# A nanobody against a Coemansia erecta GST C-terminal domain

The binder covers a mostly helical surface of the GST C-terminal domain-containing protein from Coemansia erecta, where charged and greasy side chains lie together beside a short loop.

Target sequence: MVARQVELRTQINDVYELALMHKIGSTEERKIVMEKFAGAARAIIRYHEKVLEANGGNGHYFGDRVTYMDIVVLAFFCALNGQIAADMPQALDFFSEQSAPLLNKVYTTTAREPALAEFVASFRK

Starting nanobody: QVQLVESGGGLVQAGGSLRLSCAASGFRNGGIPRAWYRQAPGKEREWVAAILGSGNYKKYADSVKGRFTISRDNAKNTVYLQMNSLKPEDTAVYYCYVPGFKDYWGQGTQVTVSA

A model of the two together, with the target as the first chain:
């Protein structure tokens, strides 16, 4: 279970880092990174949707309350909808409600936590 | 507080080599992408090389391919730029860059290549 959490976090972080890498380099390099992002995004969505389905599709990675992985996904979606989309708007298509319904449910469920409201608001500026 | 400190710049004859370092502090993990940019006098800052946090994906500007190598040591949170076969055209201030929620730039290190 601990090893699975590390794996899950690493996969989200790798996709995030590829999105940040898209800000770097020539037009040709940015296109190559976009293709790598797309492949990584599809792979982790397929895997994470299965993991979330196994937990009942309830908006949490583990059990029935917010845990660390949920916050990782919250931070990722906040960045995706903000600075990532500003540089690479196509990224939104990969993480749509249609493509990643349970991941989006983690995002929206976790974003409703009152203790995280200020954190979420910091990405809108 | 995030800091990027470049080192290893200096004067070198054409055909020579230098190794630049970019030590990062204030980042909680070593999986942050890093890039080198350079700016020659009177020119716009241009991208040189980039490396993924894992180190398993590297990219170079065409002008430096085959001569420069980017690498990293995540235990030290340090990224290197090995510069071989240096040309006078490589003369510039070299900057370390980390993309993120905020973009972070180092102060730069001067590289001067004499003919």

Every structure and outcome here is a computer prediction, with no laboratory measurement behind it. Residues are numbered sequentially along each chain, without an antibody numbering scheme. Each trial makes substitutions in the current lead, initially the starting nanobody.

## The CDR loops and the target's helices

Q: What do Leu52 to Tyr in CDR2 and Pro99 to Ile in CDR3 do?

A: They bring a large predicted loss. Leu52 sits against target Glu17, Leu18 and Met21, and Pro99 against target Leu20 and Ile24. The variant cannot be placed reliably; added bulk or a loosened CDR3 could be responsible.

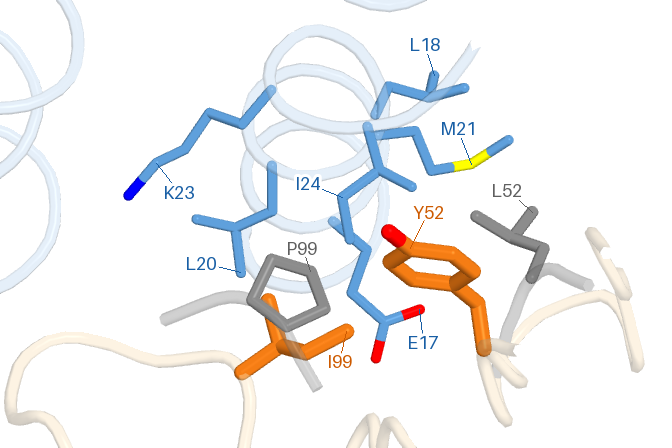
Leu52 to Tyr and Pro99 to Ile near target Glu17, Leu20, Met21 and Ile24, with old side chains gray, new ones orange and target residues blue. In every panel, a dashed line is a polar contact in that particular model; some don't hold up in repeat predictions, and the text doesn't count them.

Q: How does Tyr57 to Gly in CDR2 fare?

A: The modelled interaction gets weaker. Tyrosine covers target Met21, Val33 and Lys36. Glycine has no side chain to replace that surface, which may explain why the binding position becomes uncertain.

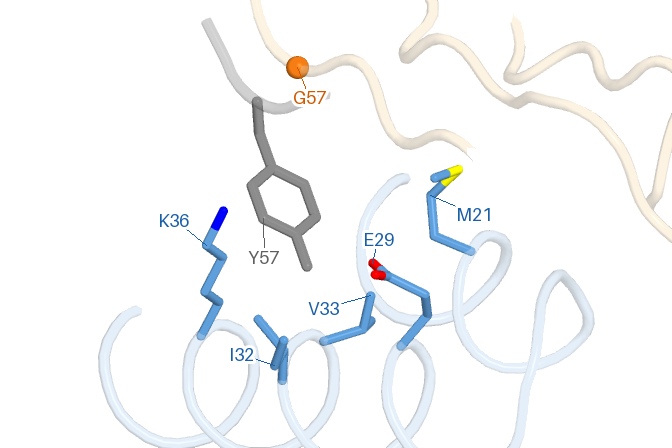
Tyr57 to Gly near target Met21, Val33 and Lys36.

Q: What about Pro33 to His in CDR1 with Gly100 to Leu in CDR3?

A: The prediction is essentially level, and the current lead stays. His33 adds a backbone hydrogen bond with target Glu17 but gives up proline's contact with target Leu20. Leu100 keeps glycine's backbone bond with target Gln83. New CDR2 contacts with target Asp14 may offset packing lost elsewhere.

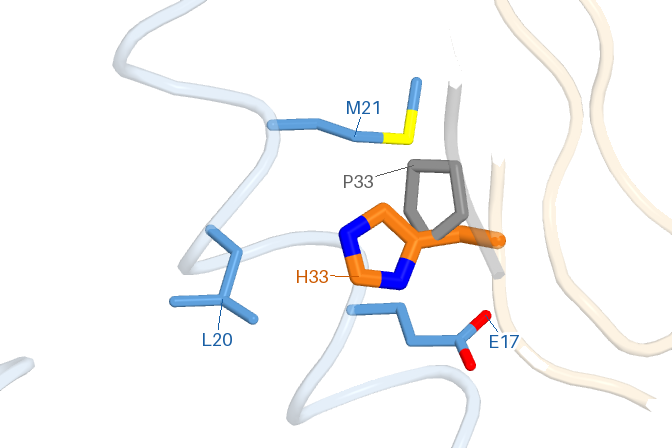
Pro33 to His near target Glu17, Leu20 and Met21.

Q: What follows from Gly53 to Asp in CDR2?

A: The modelled interface deteriorates sharply. Gly53 makes a backbone hydrogen bond with target Glu17, and the variant finds no dependable placement. Aspartate probably crowds this close approach and repels the glutamate.

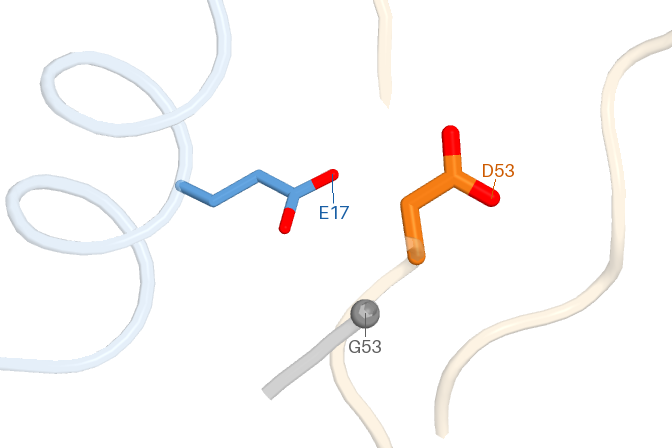
Gly53 to Asp beside target Glu17.

Q: How do Ile32 to Tyr in CDR1 and Ala50 to Leu in CDR2 compare?

A: They come out ahead in the prediction and are carried forward. Ile32 only grazes target Glu17, and Tyr32 has no consistent partner. Leu50 retains alanine's contact with target Met21 but loses Ile24, while binder Pro33 gains target Met21 and CDR2 reaches target Asp14. Leucine may fill the space better, though neither substitution is isolated.

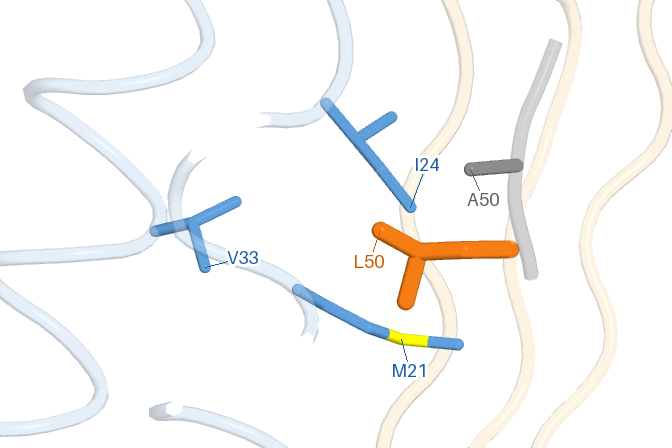
Ala50 to Leu near target Met21, Ile24 and Val33.

## CDR1, CDR2 and the face around target Glu17

Q: What happens with Pro33 to Tyr and Arg34 to Glu in CDR1?

A: The variant falls far behind in the prediction, with no trustworthy arrangement. Pro33 nestles against target Glu17 and Met21, while Arg34 just brushes Met21. The larger ring may not fit, or the charge reversal may disturb the loop.

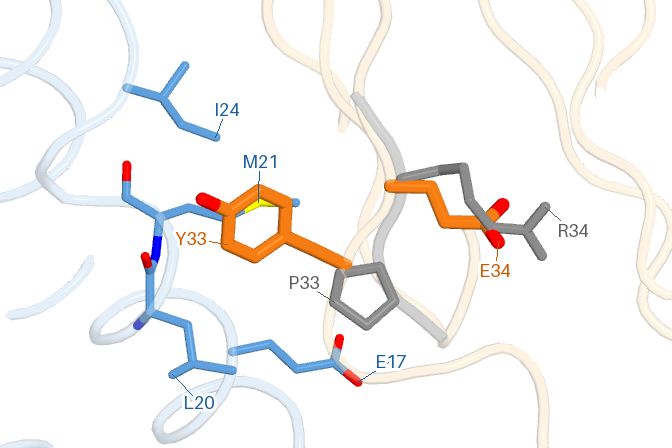
Pro33 to Tyr and Arg34 to Glu, laid onto the earlier pose near target Glu17, Leu20 and Met21.

Q: And Ile51 to Pro with Gly53 to Ile, both in CDR2?

A: The predicted loss is large, and the docking is unresolved. Ile51 hardly meets target Met21, but proline could distort its strand. Isoleucine, like aspartate, may obstruct the backbone bond between position 53 and target Glu17.

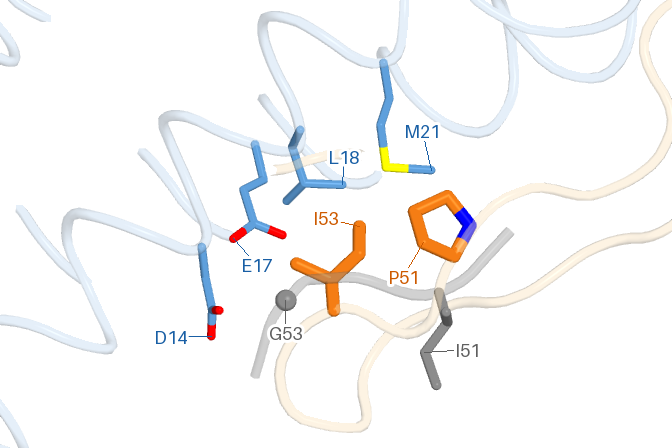
Ile51 to Pro and Gly53 to Ile near target Glu17 and Met21.

Q: What is the effect of Tyr57 to Arg in CDR2 with Phe101 to Gly in CDR3?

A: The modelled interaction gets much weaker. In the current lead, Tyr57 rests on target Leu18 and Lys36, and Phe101 on target Gln83. No clear binding position survives, plausibly because two rings disappear and arginine brings positive charge near the lysine.

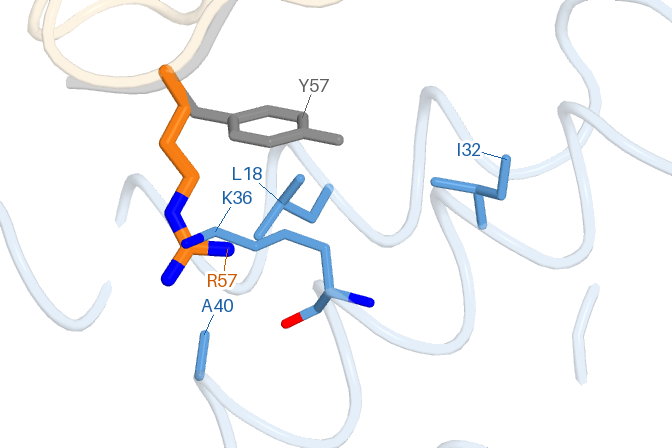
Tyr57 to Arg, laid onto the earlier pose near target Leu18 and Lys36.

Q: Where do Gly31 to Leu in CDR1 and Leu52 to Phe in CDR2 leave the design?

A: It comes out far behind in the prediction and lacks a settled orientation. Gly31 skims target Glu17, while Leu52 lies against target Asp14, Glu17 and Leu18. As with tyrosine, a ring at 52 may be too bulky, but both were tested alongside another substitution.

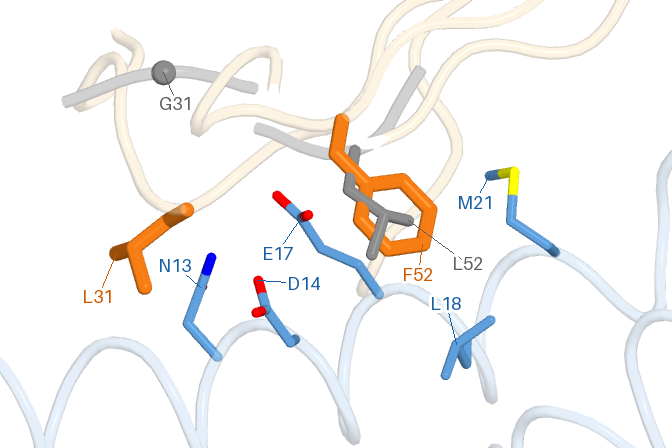
Gly31 to Leu and Leu52 to Phe near target Asp14, Glu17 and Leu18.

Q: What comes of Pro33 to Ser in CDR1 with Asp103 to Tyr in CDR3?

A: The modelled interface deteriorates badly, leaving the placement in doubt. Serine may fail to reproduce proline's rigid fit against target Glu17 and Met21. Asp103 has no lasting contact in the current lead, though it pairs with target Lys23 in the starting design.

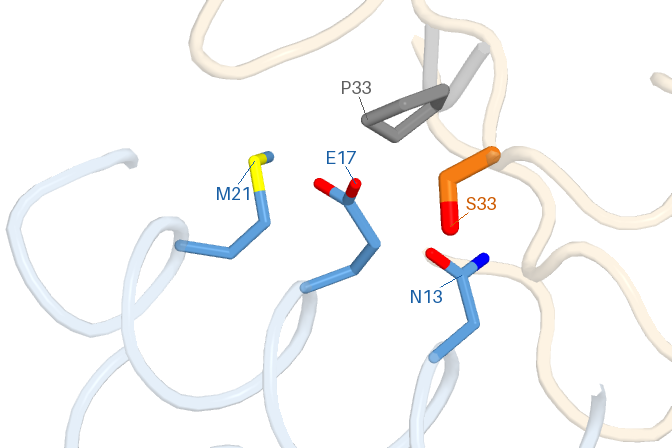
Pro33 to Ser near target Asn13, Glu17 and Met21.

## CDR2, CDR3 and the patch around target Met21 and Ile24

Q: How do Leu52 to Asn in CDR2 and Phe101 to Trp in CDR3 perform?

A: They give a predicted gain and join the current lead. The nanobody shifts: position 52 trades target Asp14, Glu17 and Leu18 for Met21, and position 101 trades target Gln83 for Phe123. CDR2 loses its hydrogen bonds to target Asp14, while binder Ala35 and Pro99 regain target Ile24. A compact polar residue and a broader ring may together favor this seating.

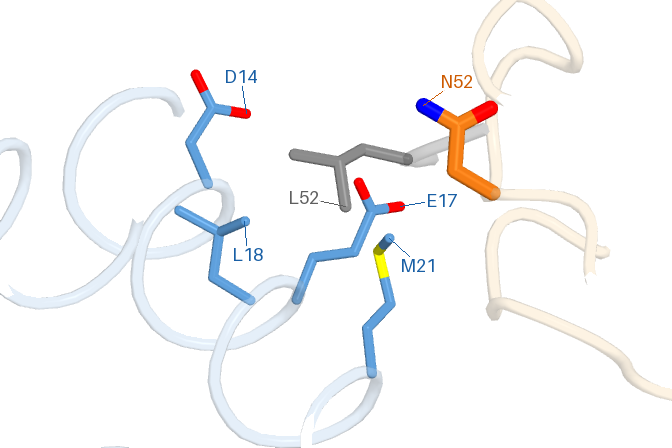
Leu52 to Asn near target Asp14, Glu17, Leu18 and Met21.

Q: What results from Pro33 to Phe in CDR1 with Leu50 to Ser in CDR2?

A: A large predicted loss results, with no credible docking. Pro33 now touches target Glu17, Leu20 and Met21, and Leu50 touches target Ile24. Phenylalanine may overfill one spot while serine leaves the other, greasy one poorly covered.

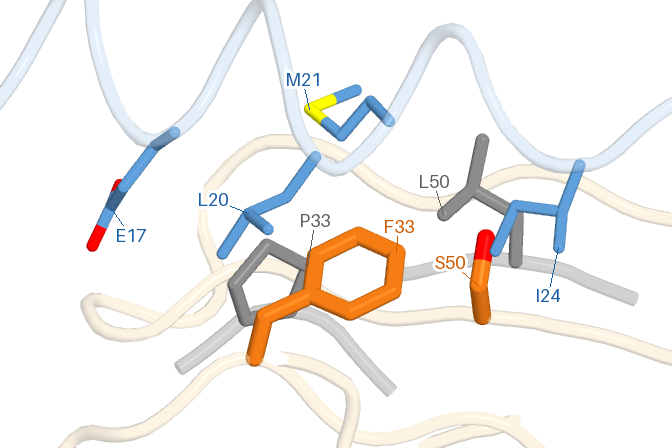
Pro33 to Phe and Leu50 to Ser near target Leu20, Met21 and Ile24.

Q: How does the design respond to Tyr97 to Arg and Asp103 to Thr in CDR3?

A: Its modelled interaction gets far weaker, and its position is indeterminate. Tyr97 leans on target Ile24, and Asp103 forms a salt bridge with target Lys23. Removing that acid while adding positive charge probably suits this patch poorly.

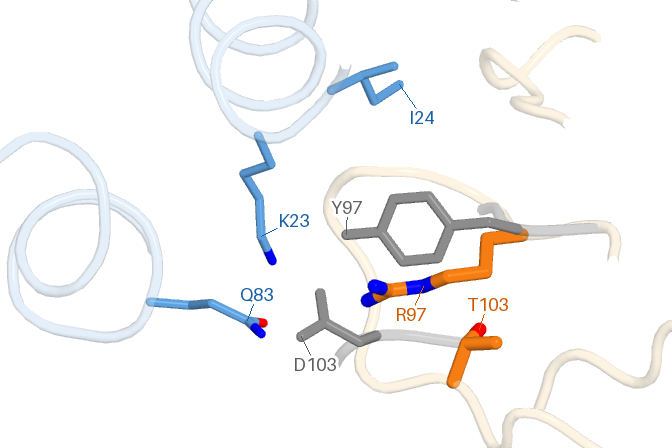
Tyr97 to Arg and Asp103 to Thr, laid onto the earlier pose near target Lys23 and Ile24.

## The edges of CDR1 and CDR2

Q: What does Tyr32 to Ser in CDR1 do?

A: The modelled interface improves, and this becomes the current lead. Tyr32 has come to touch target Leu20, whereas serine makes no persistent contact. The contacts do not explain the gain; perhaps a small residue lets the loop settle more easily.

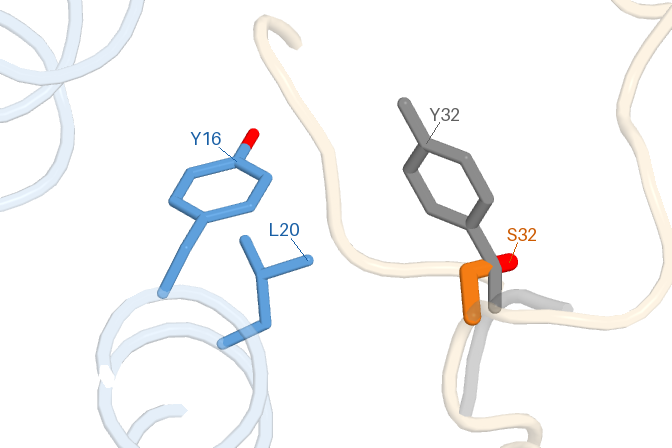
Tyr32 to Ser near target Tyr16 and Leu20.

Q: What about Asn52 to Gly with Gly55 to Ile in CDR2?

A: The pair comes out behind in the prediction. Gly52 largely gives up asparagine's contact with target Met21. Unlike Gly55, Ile55 engages target Asp14, Glu17 and Leu18, with a backbone bond to Glu17. However, framework Tyr37 and Trp47 lose target Gly25 and Ser26, respectively, and binder Leu50 loses target Glu29, which may outweigh those additions.

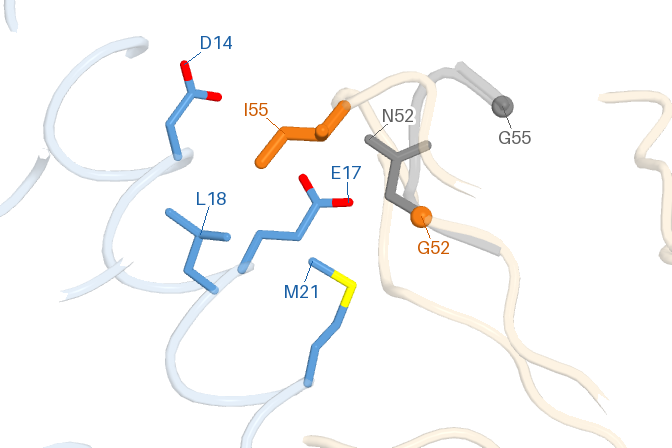
Asn52 to Gly and Gly55 to Ile, with the old binder laid onto the new pose near target Asp14, Glu17, Leu18 and Met21.

Q: How does Asn29 to Ile in CDR1 fare with Gly55 to Ile in CDR2?

A: The predicted loss is large, and no convincing complex emerges. Neither original residue contacts the target steadily, so the contacts offer no explanation. Altered loop shapes are one possibility.

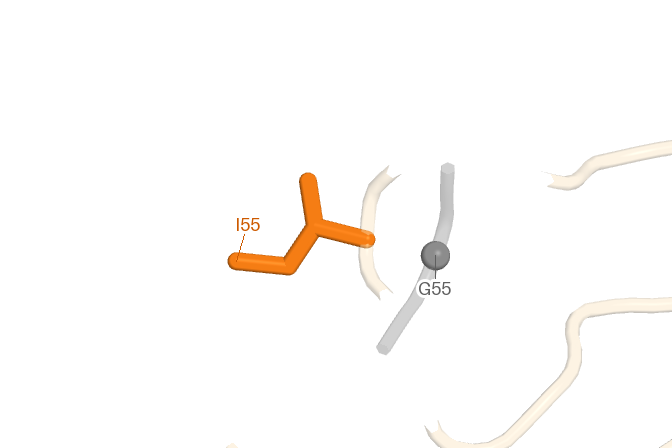
Gly55 to Ile, with no target residue close enough to be drawn.

## What this target wants from a binder

The best design carries Ile32 to Ser, Ala50 to Leu, Leu52 to Asn and Phe101 to Trp. It comes out far ahead of the start in the prediction, with moderate confidence in its interface.

Final nanobody: QVQLVESGGGLVQAGGSLRLSCAASGFRNGGSPRAWYRQAPGKEREWVALINGSGNYKKYADSVKGRFTISRDNAKNTVYLQMNSLKPEDTAVYYCYVPGWKDYWGQGTQVTVSA

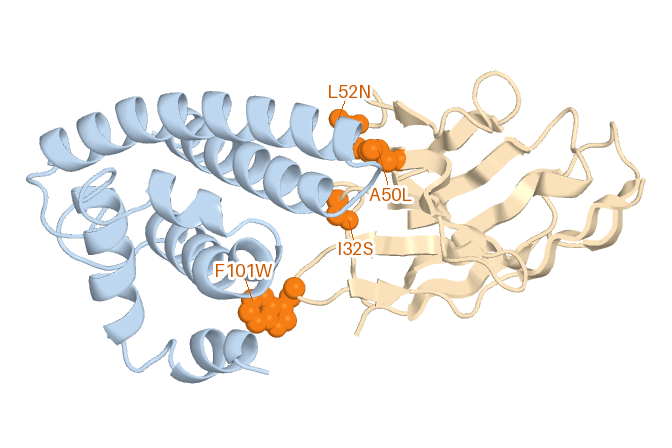
The final complex, with the target pale blue, the binder pale orange and side chains that differ from the start as orange spheres.

The predictions favor nonpolar cover for target Leu20, Met21 and Ile24, shared among binder Pro33, Ala35, Trp47, Leu50, Tyr97 and Pro99. Aromatic rings appear to suit the flanks: binder Tyr57 against target Met21, Glu29 and Lys36, and binder Trp101 against target Gln83 and Phe123. The favored design also has hydrogen bonds from its Gly53 to target Glu17 and its Tyr37 to target Gly25, and pairs its acidic Asp103 with target Lys23.

On the binder, the predictions favor small serine over tyrosine at 32, compact asparagine at 52 and glycine at 53. They argue against stripping the ring from 57 and, less certainly because the substitutions came in pairs, against phenylalanine or tyrosine at 33 or 52, isoleucine at 55 and arginine at 57 or 97.